Side-chain substitutions in a nanobody against ribosomal protein bL28

The target is bL28, a protein of the large subunit of the bacterial ribosome.

Target sequence: MAQVCEFTGIRPLKGNQVSHANNKTRTRQNPNMRSKRFFIPELNRTVRVRVTSNAMRTIDKLGGFSQALLRGNSKNFSHKLQLLRKALQN

Starting nanobody (VHH) sequence: QVQLVESGGGLVQAGGSLRLSCAASGSTLSSIYEGWYRQAPGKQRELVAAILLNGSTDYADSVKGRFTLSRDNAKNTVYLQMNSLKPEDTAVYYCNVLLDTDYWGQGTQVTVSS

The two are predicted to dock like this:
């Protein structure tokens, strides 16, 4: 499963985790993973990115999505984010 | 909604050429990037070539000088001209366009025999 945060490269919770009582209705797969839309002013474009809540906080602290792409650790980025970073760098 | 259809794959001898085409059903003029990826069996998908919104073209080191990415706006089609092909270029090639989300073609097989 490609359930990986596009910004941090971290897989938060595994999708096959089962509750203690083997009750599959309480699956914990990706409770903190969300598909978020980010506006990129430099490109005048909006993009959907799958990120964890922790990644959202980091993005905000770095000054928004564009700055997070430029200042973040690109080794951890999804392929989409690596190309977006390159588009911002000219 | 955009649909991408690849064509031009096939079997070719080493040193030969192929031209891949990716026709889009909708406009991709507002794309952030468009280009080609490839995936060999047992390997991760890797970027081959992309045209970015800022006008730059990004090529994988292994294909620089041999592959050329181009776009025909009138036909809404992206081309990958592949020259001097090598057996290590053997892979499924996928067209990719980023608008608000990624759009992918079905893939076209390229096989280079020695």
């Amino acid at each position: 499963m490609a359930q990986v945060c596009e910004f941090t490269g971290i897989r938060p919770l595994k999708g096959n985790q089962v509750s203690h009582a083997n009750n599959k209705t309480r699956t914990r797969q990706n409770p903190n993973m969300r598909s978020k839309r980010f506006f990129i002013p430099e490109l005048n474009r909006t993009v959907r990115v799958r990120v964890t809540s922790n990644a959202m906080r980091t993005i905000d602290k770095l000054g928004g999505f564009s700055q997070a792409l430029l200042r973040g650790n690109s080794k951890n980025f999804s392929h989409k984010l690596q190309l977006l970073r390159k588009a911002l760098q000219n | 909604q955009v649909q991408l259809v690849e064509s031009g794959g096939g079997l070719v001898q080493a040193g030969g050429s192929l031209r891949l085409s990716c026709a889009a059903s909708g406009s991709t003029l507002s794309s952030i990037y468009e280009g080609w990826y490839r995936q060999a069996p047992g390997k991760q998908r890797e970027l081959v070539a992309a045209i970015l919104l800022n006008g730059s073209t990004d090529y994988a080191d292994s294909v620089k000088g041999r592959f050329t990415l181009s776009r025909d706006n009138a036909k809404n089609t992206v081309y990958l001209q592949m020259n001097s092909l090598k057996p290590e270029d053997t892979a499924v090639y996928y067209c990719n366009v980023l608008l608000d989300t990624d759009y992918w073609g079905q893939g076209t097989q390229v096989t280079v025999s020695s």

The site on the target combines strand residues (R37 and N44 to R48), helical residues (L43, H79, K80, L83, L84, K86 and A87) and the loop residues Q89 and N90. All structures and binding effects here are computed predictions, not experimental findings.

Numbering runs sequentially along each chain rather than by an antibody scheme, and residues belong to the binder unless marked as the target's. Each round modifies the reference, meaning the best design so far, and is compared with it. The starting nanobody is the first reference.

1. In CDR1, S30 makes a backbone hydrogen bond to target R45, and Y33 rests on target L83. Before S30->G and Y33->N go on an order sheet, do they hurt binding? Prediction: Yes, modelled binding suffers badly, and the reference stays. No reliable pose emerges. Glycine may loosen the loop, or asparagine may cover the leucine poorly, but the pair cannot separate these effects.

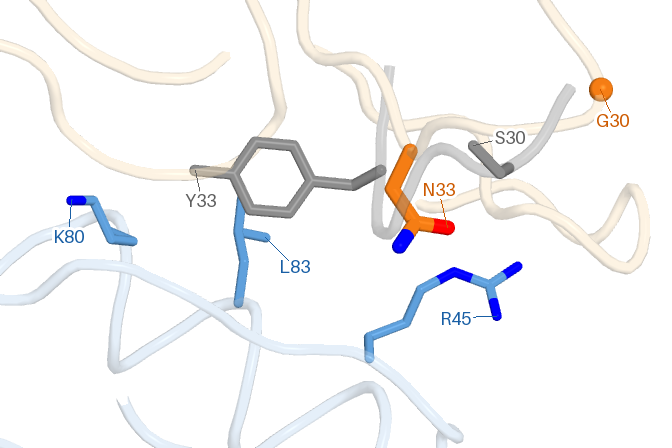
S30->G and Y33->N laid onto the earlier pose, with old side chains gray, new ones orange and target R45, K80 and L83 blue. Only one of the repeated predictions is pictured each time, with dashes for its possible hydrogen bonds; the description keeps to bonds found in a majority of the models.

2. S30 bonds to target R45, while D100 in CDR3 pairs backbone to backbone with target R48. What do S30->R and D100->E do to affinity? Prediction: They raise predicted affinity, and this variant becomes the reference. Both backbone bonds survive. E100 adds a salt bridge to target R37 and contact with target T46, plausibly because glutamate reaches one carbon farther than aspartate. R30 lies against target R45 despite their like charges. Either substitution could contribute.

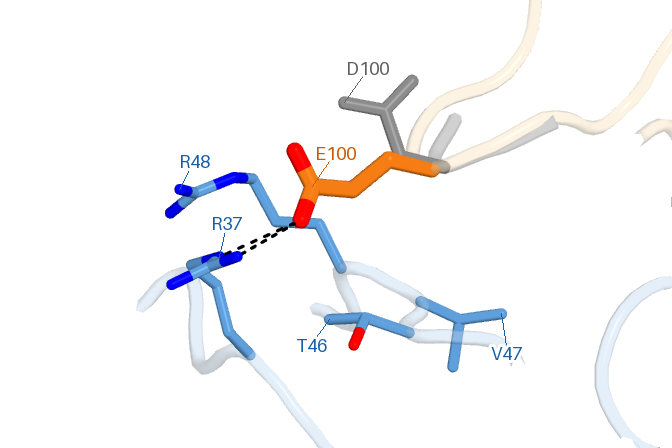
D100->E beside target R37, T46, V47 and R48.

3. I32 in CDR1 touches target R45 and L84, and L53 in CDR2 touches target L43 and R45. Would swapping the reference for the I32->L, L53->Y variant improve binding? Prediction: No, it is computed to be a lateral change and is not kept. L32 adds target L43 and V47, while Y53 trades target R45 for A87. S56 gains a hydrogen bond to target N90, and L98 meets target V47. Additional contacts need not make a better design.

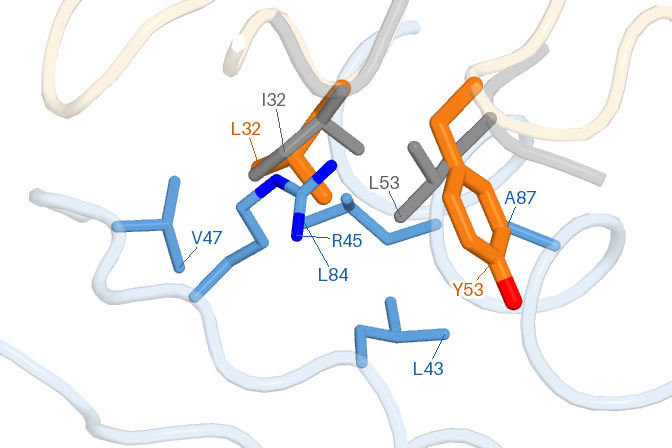
I32->L and L53->Y among target L43, R45, V47, L84 and A87.

4. In CDR1 of the reference, S31 grazes target R45, and Y33 lies against target K80 and L83. Do S31->L and Y33->V strengthen the binder's hold? Prediction: No, expected binding gets much weaker, and both are discarded. The binder cannot be placed with confidence. Valine may be too short to replace the ring, although the bulkier residue at 31 could also interfere.

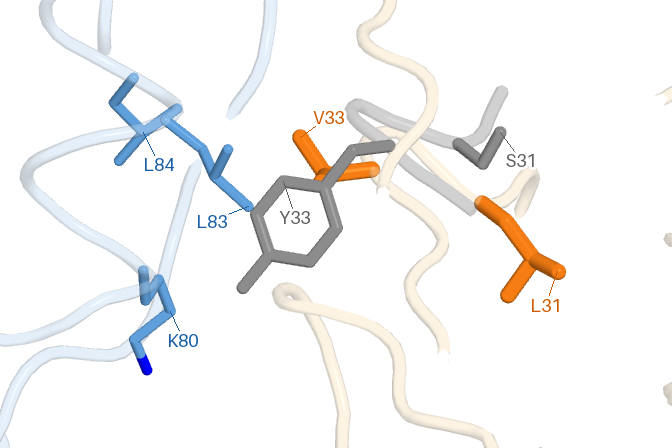
S31->L and Y33->V near target K80, L83 and L84.

5. Y33 covers target K80 and L83, whereas L99 in CDR3 only brushes target T46 and V47. Could you tell whether Y33->F with L99->M improves affinity? Prediction: Computed affinity drops sharply, so the reference stands. There is no dependable pose to inspect. Phenylalanine lacks only tyrosine's hydroxyl and methionine remains hydrophobic, so the earlier contacts do not explain so large a loss.

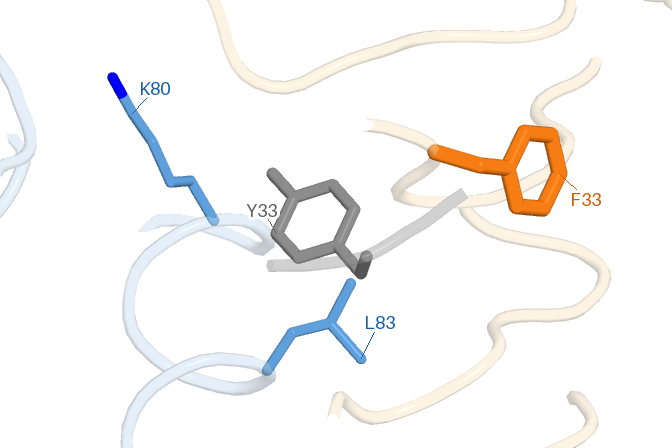
Y33->F superimposed on the earlier pose, with target K80 and L83.

6. R30 bonds to and leans on target R45, and L52 in CDR2 contacts target L83 and K86. Would ordering R30->Q with L52->V be cause for regret? Prediction: Not really; modelled binding is about the same, and the reference is retained. Q30 replaces the like-charge pairing with another hydrogen bond to target R45. V52 touches target L83 and A87, and N54 bonds to the backbone of target K86 and A87, but D58 loses its salt bridge to target K86. Gains and losses may cancel.

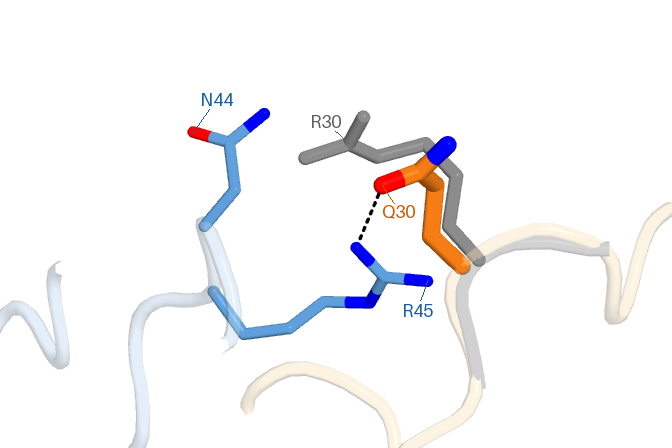
R30->Q next to target N44 and R45.

7. Y33 sits on target K80 and L83, and L98 in CDR3 sits on target K80 and L84. Before ordering Y33->R and L98->R, should we expect harm? Prediction: Yes, predicted binding suffers greatly, and neither is kept. No convincing complex forms. Both substitutions put positive charge beside a target lysine and leucines, probably a poor match for either kind of surface.

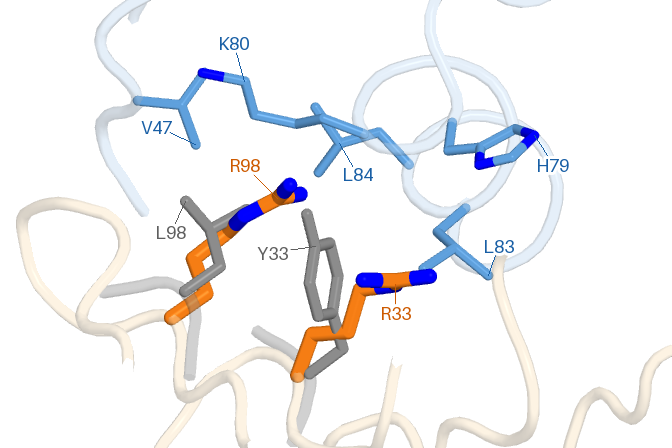
Y33->R and L98->R overlaid on the earlier pose, around target K80, L83 and L84.

8. L52 meets target L83 and K86, while L98 meets target K80 and L84. What happens to affinity with L52->K and L98->F? Prediction: They greatly reduce computed affinity, leaving the reference in place. The binding geometry is uncertain. Lysine may be repelled by target K86, and a rigid phenyl ring may not fit where leucine does.

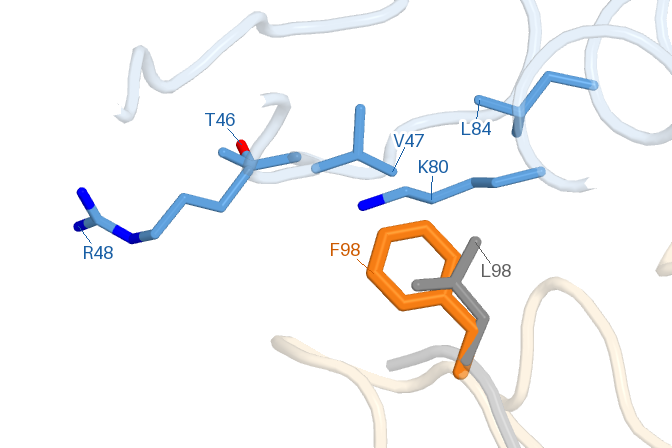
L98->F placed on the earlier pose, near target V47, K80 and L84.

9. Y33 presses on target K80 and L83, and L99 skims target T46 and V47. Would replacing the reference with the Y33->R, L99->M variant be an improvement? Prediction: No, it is a large predicted setback and is dropped. No trustworthy pose results. Arginine beside target K80 is a plausible cause, but both substitutions have already appeared in failing pairs, so neither can be singled out.

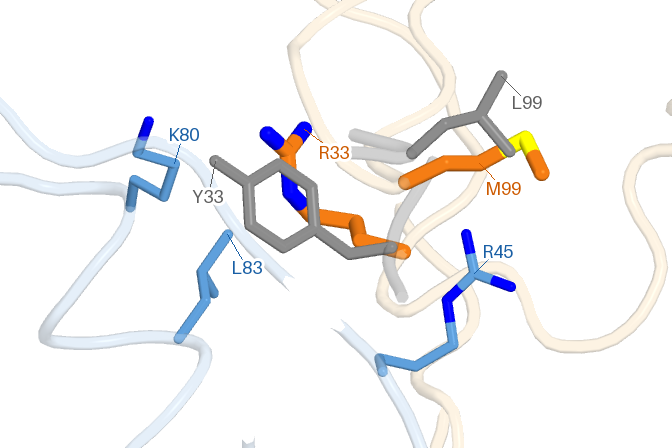
Y33->R and L99->M with target R45, K80 and L83.

10. In CDR3, L98 contacts target K80 and L84, and D102 forms a salt bridge with that same lysine. Do L98->R and D102->T tighten the binder's grip? Prediction: No, modelled binding is far weaker, and the reference holds. The pose is unresolved. Adding a positive charge while removing a negative one probably makes this loop a poor partner for target K80.

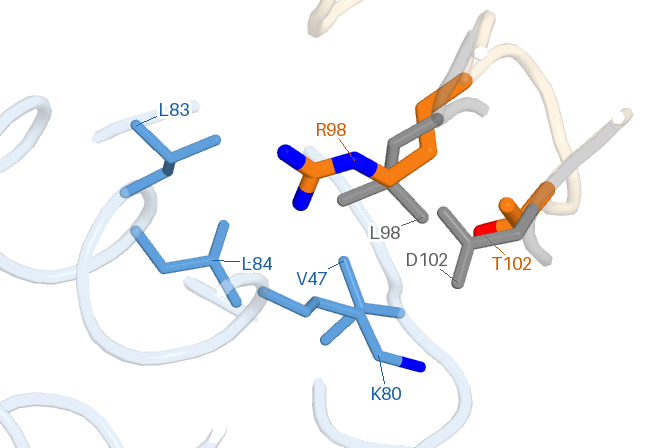
L98->R and D102->T laid over the earlier pose, beside target V47, K80, L83 and L84.

11. R30 lies along target R45, and D102 pairs with target K80. Can you say whether R30->Q with D102->K improves affinity? Prediction: Expected affinity falls steeply, and the pair is set aside. No credible placement is found. Since Q30 is tolerated in round 6, suspicion falls on the charge reversal at 102, which would bring a lysine close to target K80.

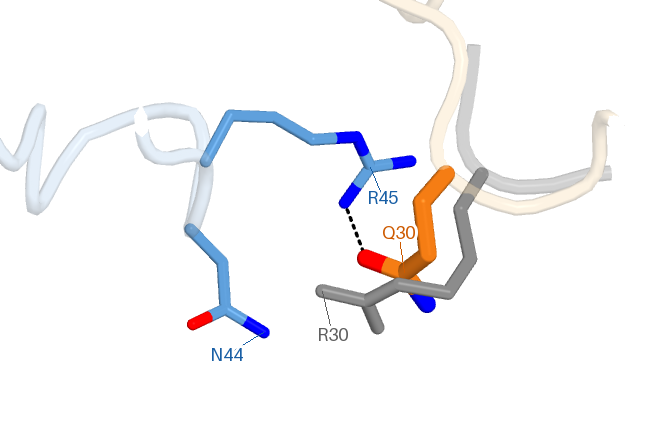
R30->Q alongside target N44 and R45.

12. I32 touches target R45 and L84, while E100 bridges to target R37 and contacts target T46 and R48. Would we regret ordering I32->L and E100->Q? Prediction: Probably; computed binding gets worse, so the reference remains. L32 adds contact with target L43. Q100 keeps the packing and backbone bond but loses the salt bridge. That loss is the likelier cause, given that L32 is tolerated in round 3.

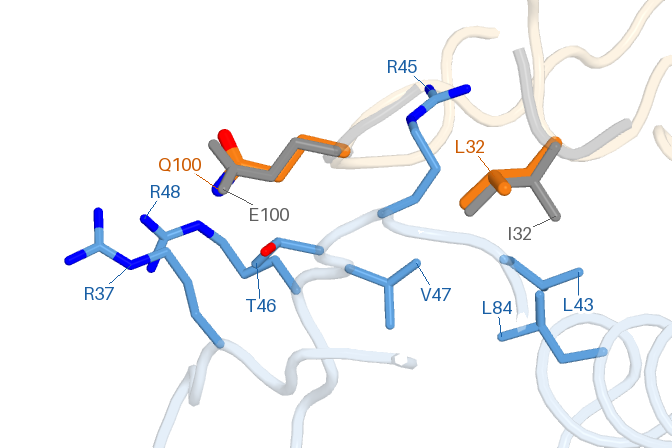
I32->L and E100->Q amid target R37, L43, R45, T46, R48 and L84.

13. Y33 rests against target K80 and L83, and D58 in CDR2 packs against target K86 and forms a salt bridge with it. Before Y33->F and D58->E are ordered, do they damage binding? Prediction: Yes, predicted binding suffers severely, and neither carries forward. The model settles on no clear pose. Ring and charge are both preserved, so the tyrosine hydroxyl or the acid's exact reach may matter.

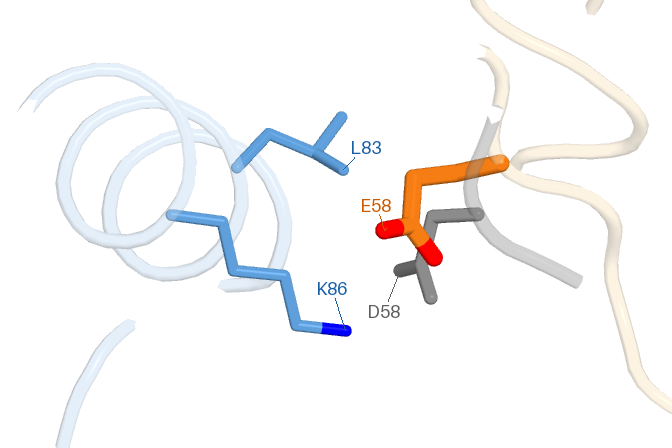
D58->E near target L83 and K86.

14. R30 contacts target R45, and D58 offsets the charge of target K86. How do R30->T and D58->F affect affinity? Prediction: They reduce modelled affinity drastically, and the reference is unchanged. New contacts cannot be assigned reliably. Phenylalanine cannot form a salt bridge, but round 6 loses that bridge at no net cost, so ring bulk or the branched threonine may contribute.

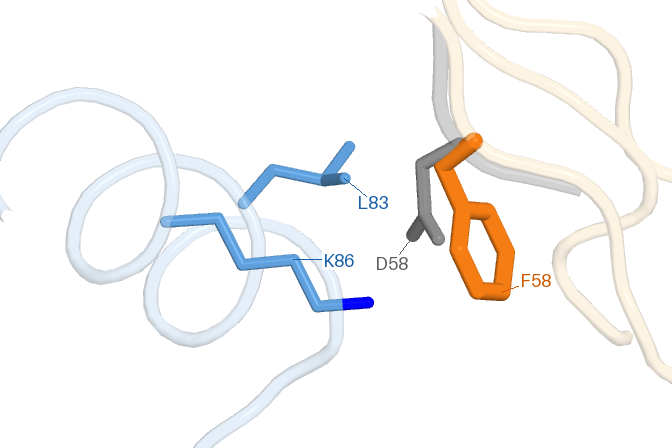
D58->F mapped onto the earlier pose, with target L83 and K86.

15. S31 has only glancing contact with target R45, as L99 does with target T46 and V47. Would trading the reference for the S31->D, L99->I variant help? Prediction: No, it is a major computed setback and is not adopted. The complex is poorly defined. Such light contacts do not account for the result; these residues may instead help shape their loops.

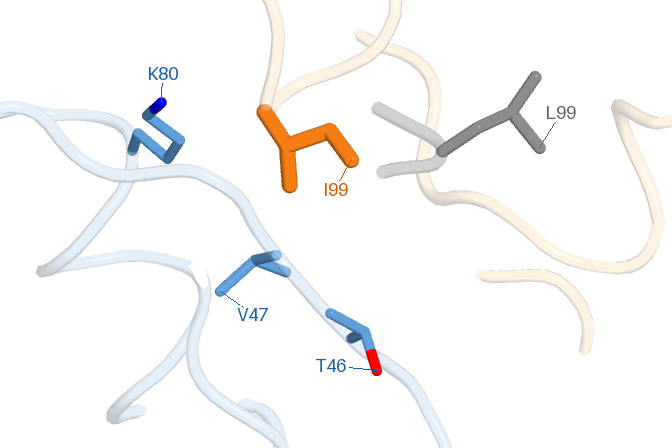
L99->I set onto the earlier pose, near target T46, V47 and K80.

16. Y33 contacts target K80 and L83, and D58 pairs with target K86. Do Y33->F and D58->F strengthen the hold on the target? Prediction: No, predicted binding is much weaker, and the reference stays. The binder adopts a different pose, with F33 on target K61 and F58 on target R71. This suggests that the pair no longer suits the original helical surface.

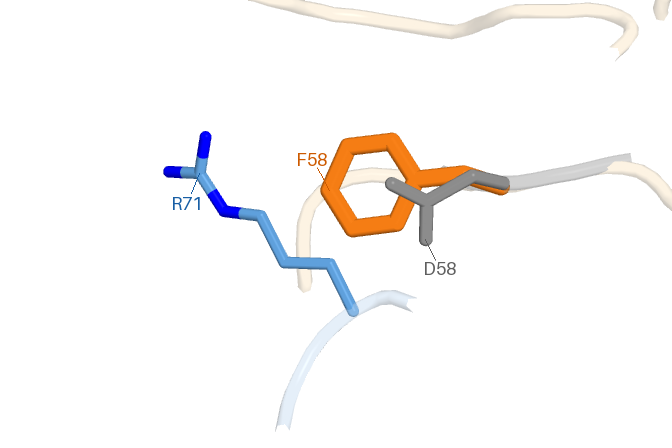
D58->F beside target R71, with the old binder laid onto the new pose.

17. R30 leans on target R45, and E100 reaches target R37, T46 and R48. Could you judge whether R30->W with E100->Q improves affinity? Prediction: Modelled affinity drops, and both are left behind. W30 keeps the backbone bond and packing with target R45, and L98 gains target V47. Q100 again lacks the salt bridge to target R37. The parallel with round 12 suggests that the charge at 100 matters.

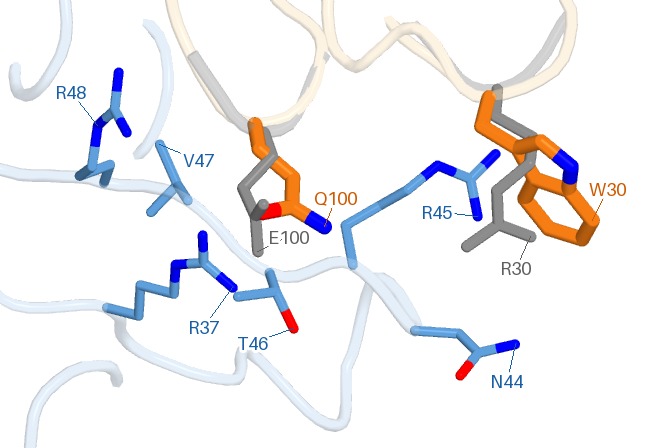
R30->W and E100->Q with target R37 and N44 to R48.

18. I32 nestles against target R45 and L84, and L53 against target L43 and R45. Is I32->R with L53->F an order to regret? Prediction: Probably; expected binding gets far worse, and the reference stands. No pose is well supported. Round 3 tolerates an aromatic ring at 53, so the likelier problem is arginine at 32, next to a target leucine and a target arginine.

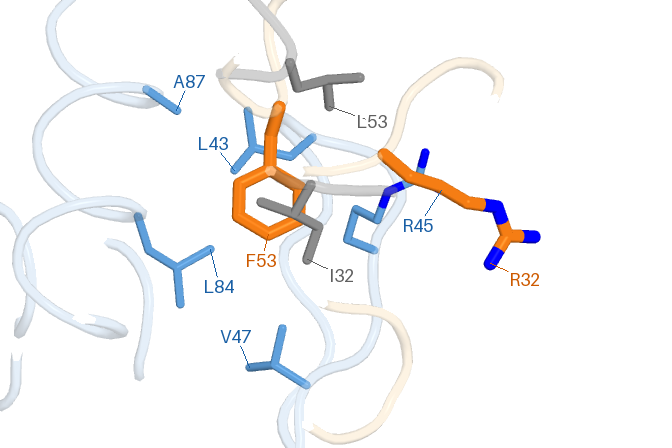
I32->R and L53->F among target L43, R45, V47, L84 and A87.

19. In CDR2, L53 contacts target L43 and R45, and S56 just reaches target N90. Before L53->I and S56->N join the order sheet, do they hurt binding? Prediction: No, they are predicted to help, and this variant becomes the reference. I53 keeps the same partners, and N56 only brushes target Q89 and N90. N54 gains hydrogen bonds to the backbone of target K86 and A87 and rests on the latter, while D102 loses its bridge to target K80. CDR2 may sit better, though similar N54 bonds bring no net gain in round 6.

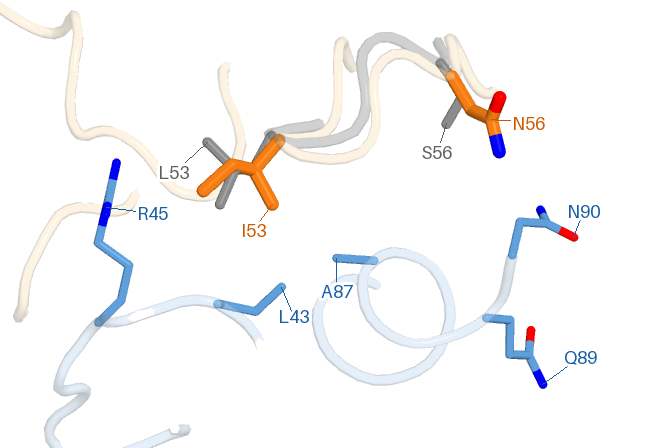
L53->I and S56->N beside target L43, R45, A87, Q89 and N90.

The best design overall is that of round 19. It carries S30->R, L53->I, S56->N and D100->E, has a confidently modelled interface, and is predicted to bind far better than the starting nanobody.

Final sequence: QVQLVESGGGLVQAGGSLRLSCAASGSTLRSIYEGWYRQAPGKQRELVAAILINGNTDYADSVKGRFTLSRDNAKNTVYLQMNSLKPEDTAVYYCNVLLETDYWGQGTQVTVSS

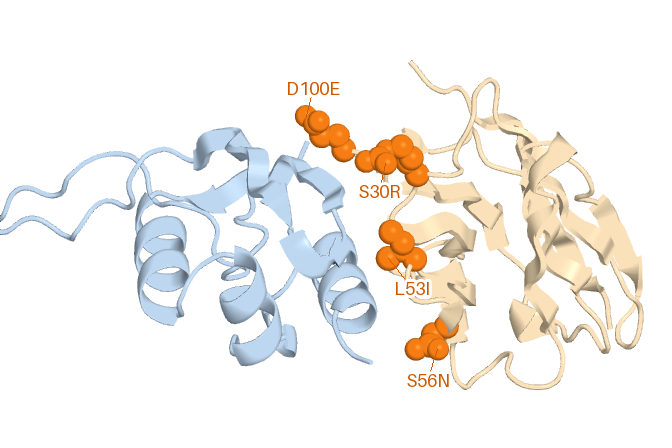
The whole final complex, with the target pale blue, the binder pale orange and side chains that differ from the start as orange spheres.

Against this target, the predictions favor a hydrophobic center with acidic residues around it. I32, Y33 and L98 together cover target K80, L83 and L84, helped by L47 and A50 on target L83 and framework Y37 on target H79. The preferred side chains are aliphatic at 32, 52 and 53, leucine at 98 and tyrosine at 33. Every variant that replaces Y33 fares far worse, even with phenylalanine, although each also carries a second substitution.

At the edges, the predictions favor glutamate at 100, which in the final model forms salt bridges with target R37 and R48 while pairing with the strand's backbone. They also favor keeping aspartate at 58, facing target K86, and combining I53 with N56, where the neighboring N54 bonds to the backbone of target K86, A87 and Q89. Position 30 appears more permissive, since serine, arginine, glutamine and tryptophan can all keep the backbone bond to target R45.

The predictions chiefly disfavor new positive charge at 32, 33, 52, 98 or 102, all of which lie near basic target residues, and loss of the negative charge at 100. S31 and L99 are also best left alone: they have little contact with the target, yet every pair that alters either is predicted to bind far worse.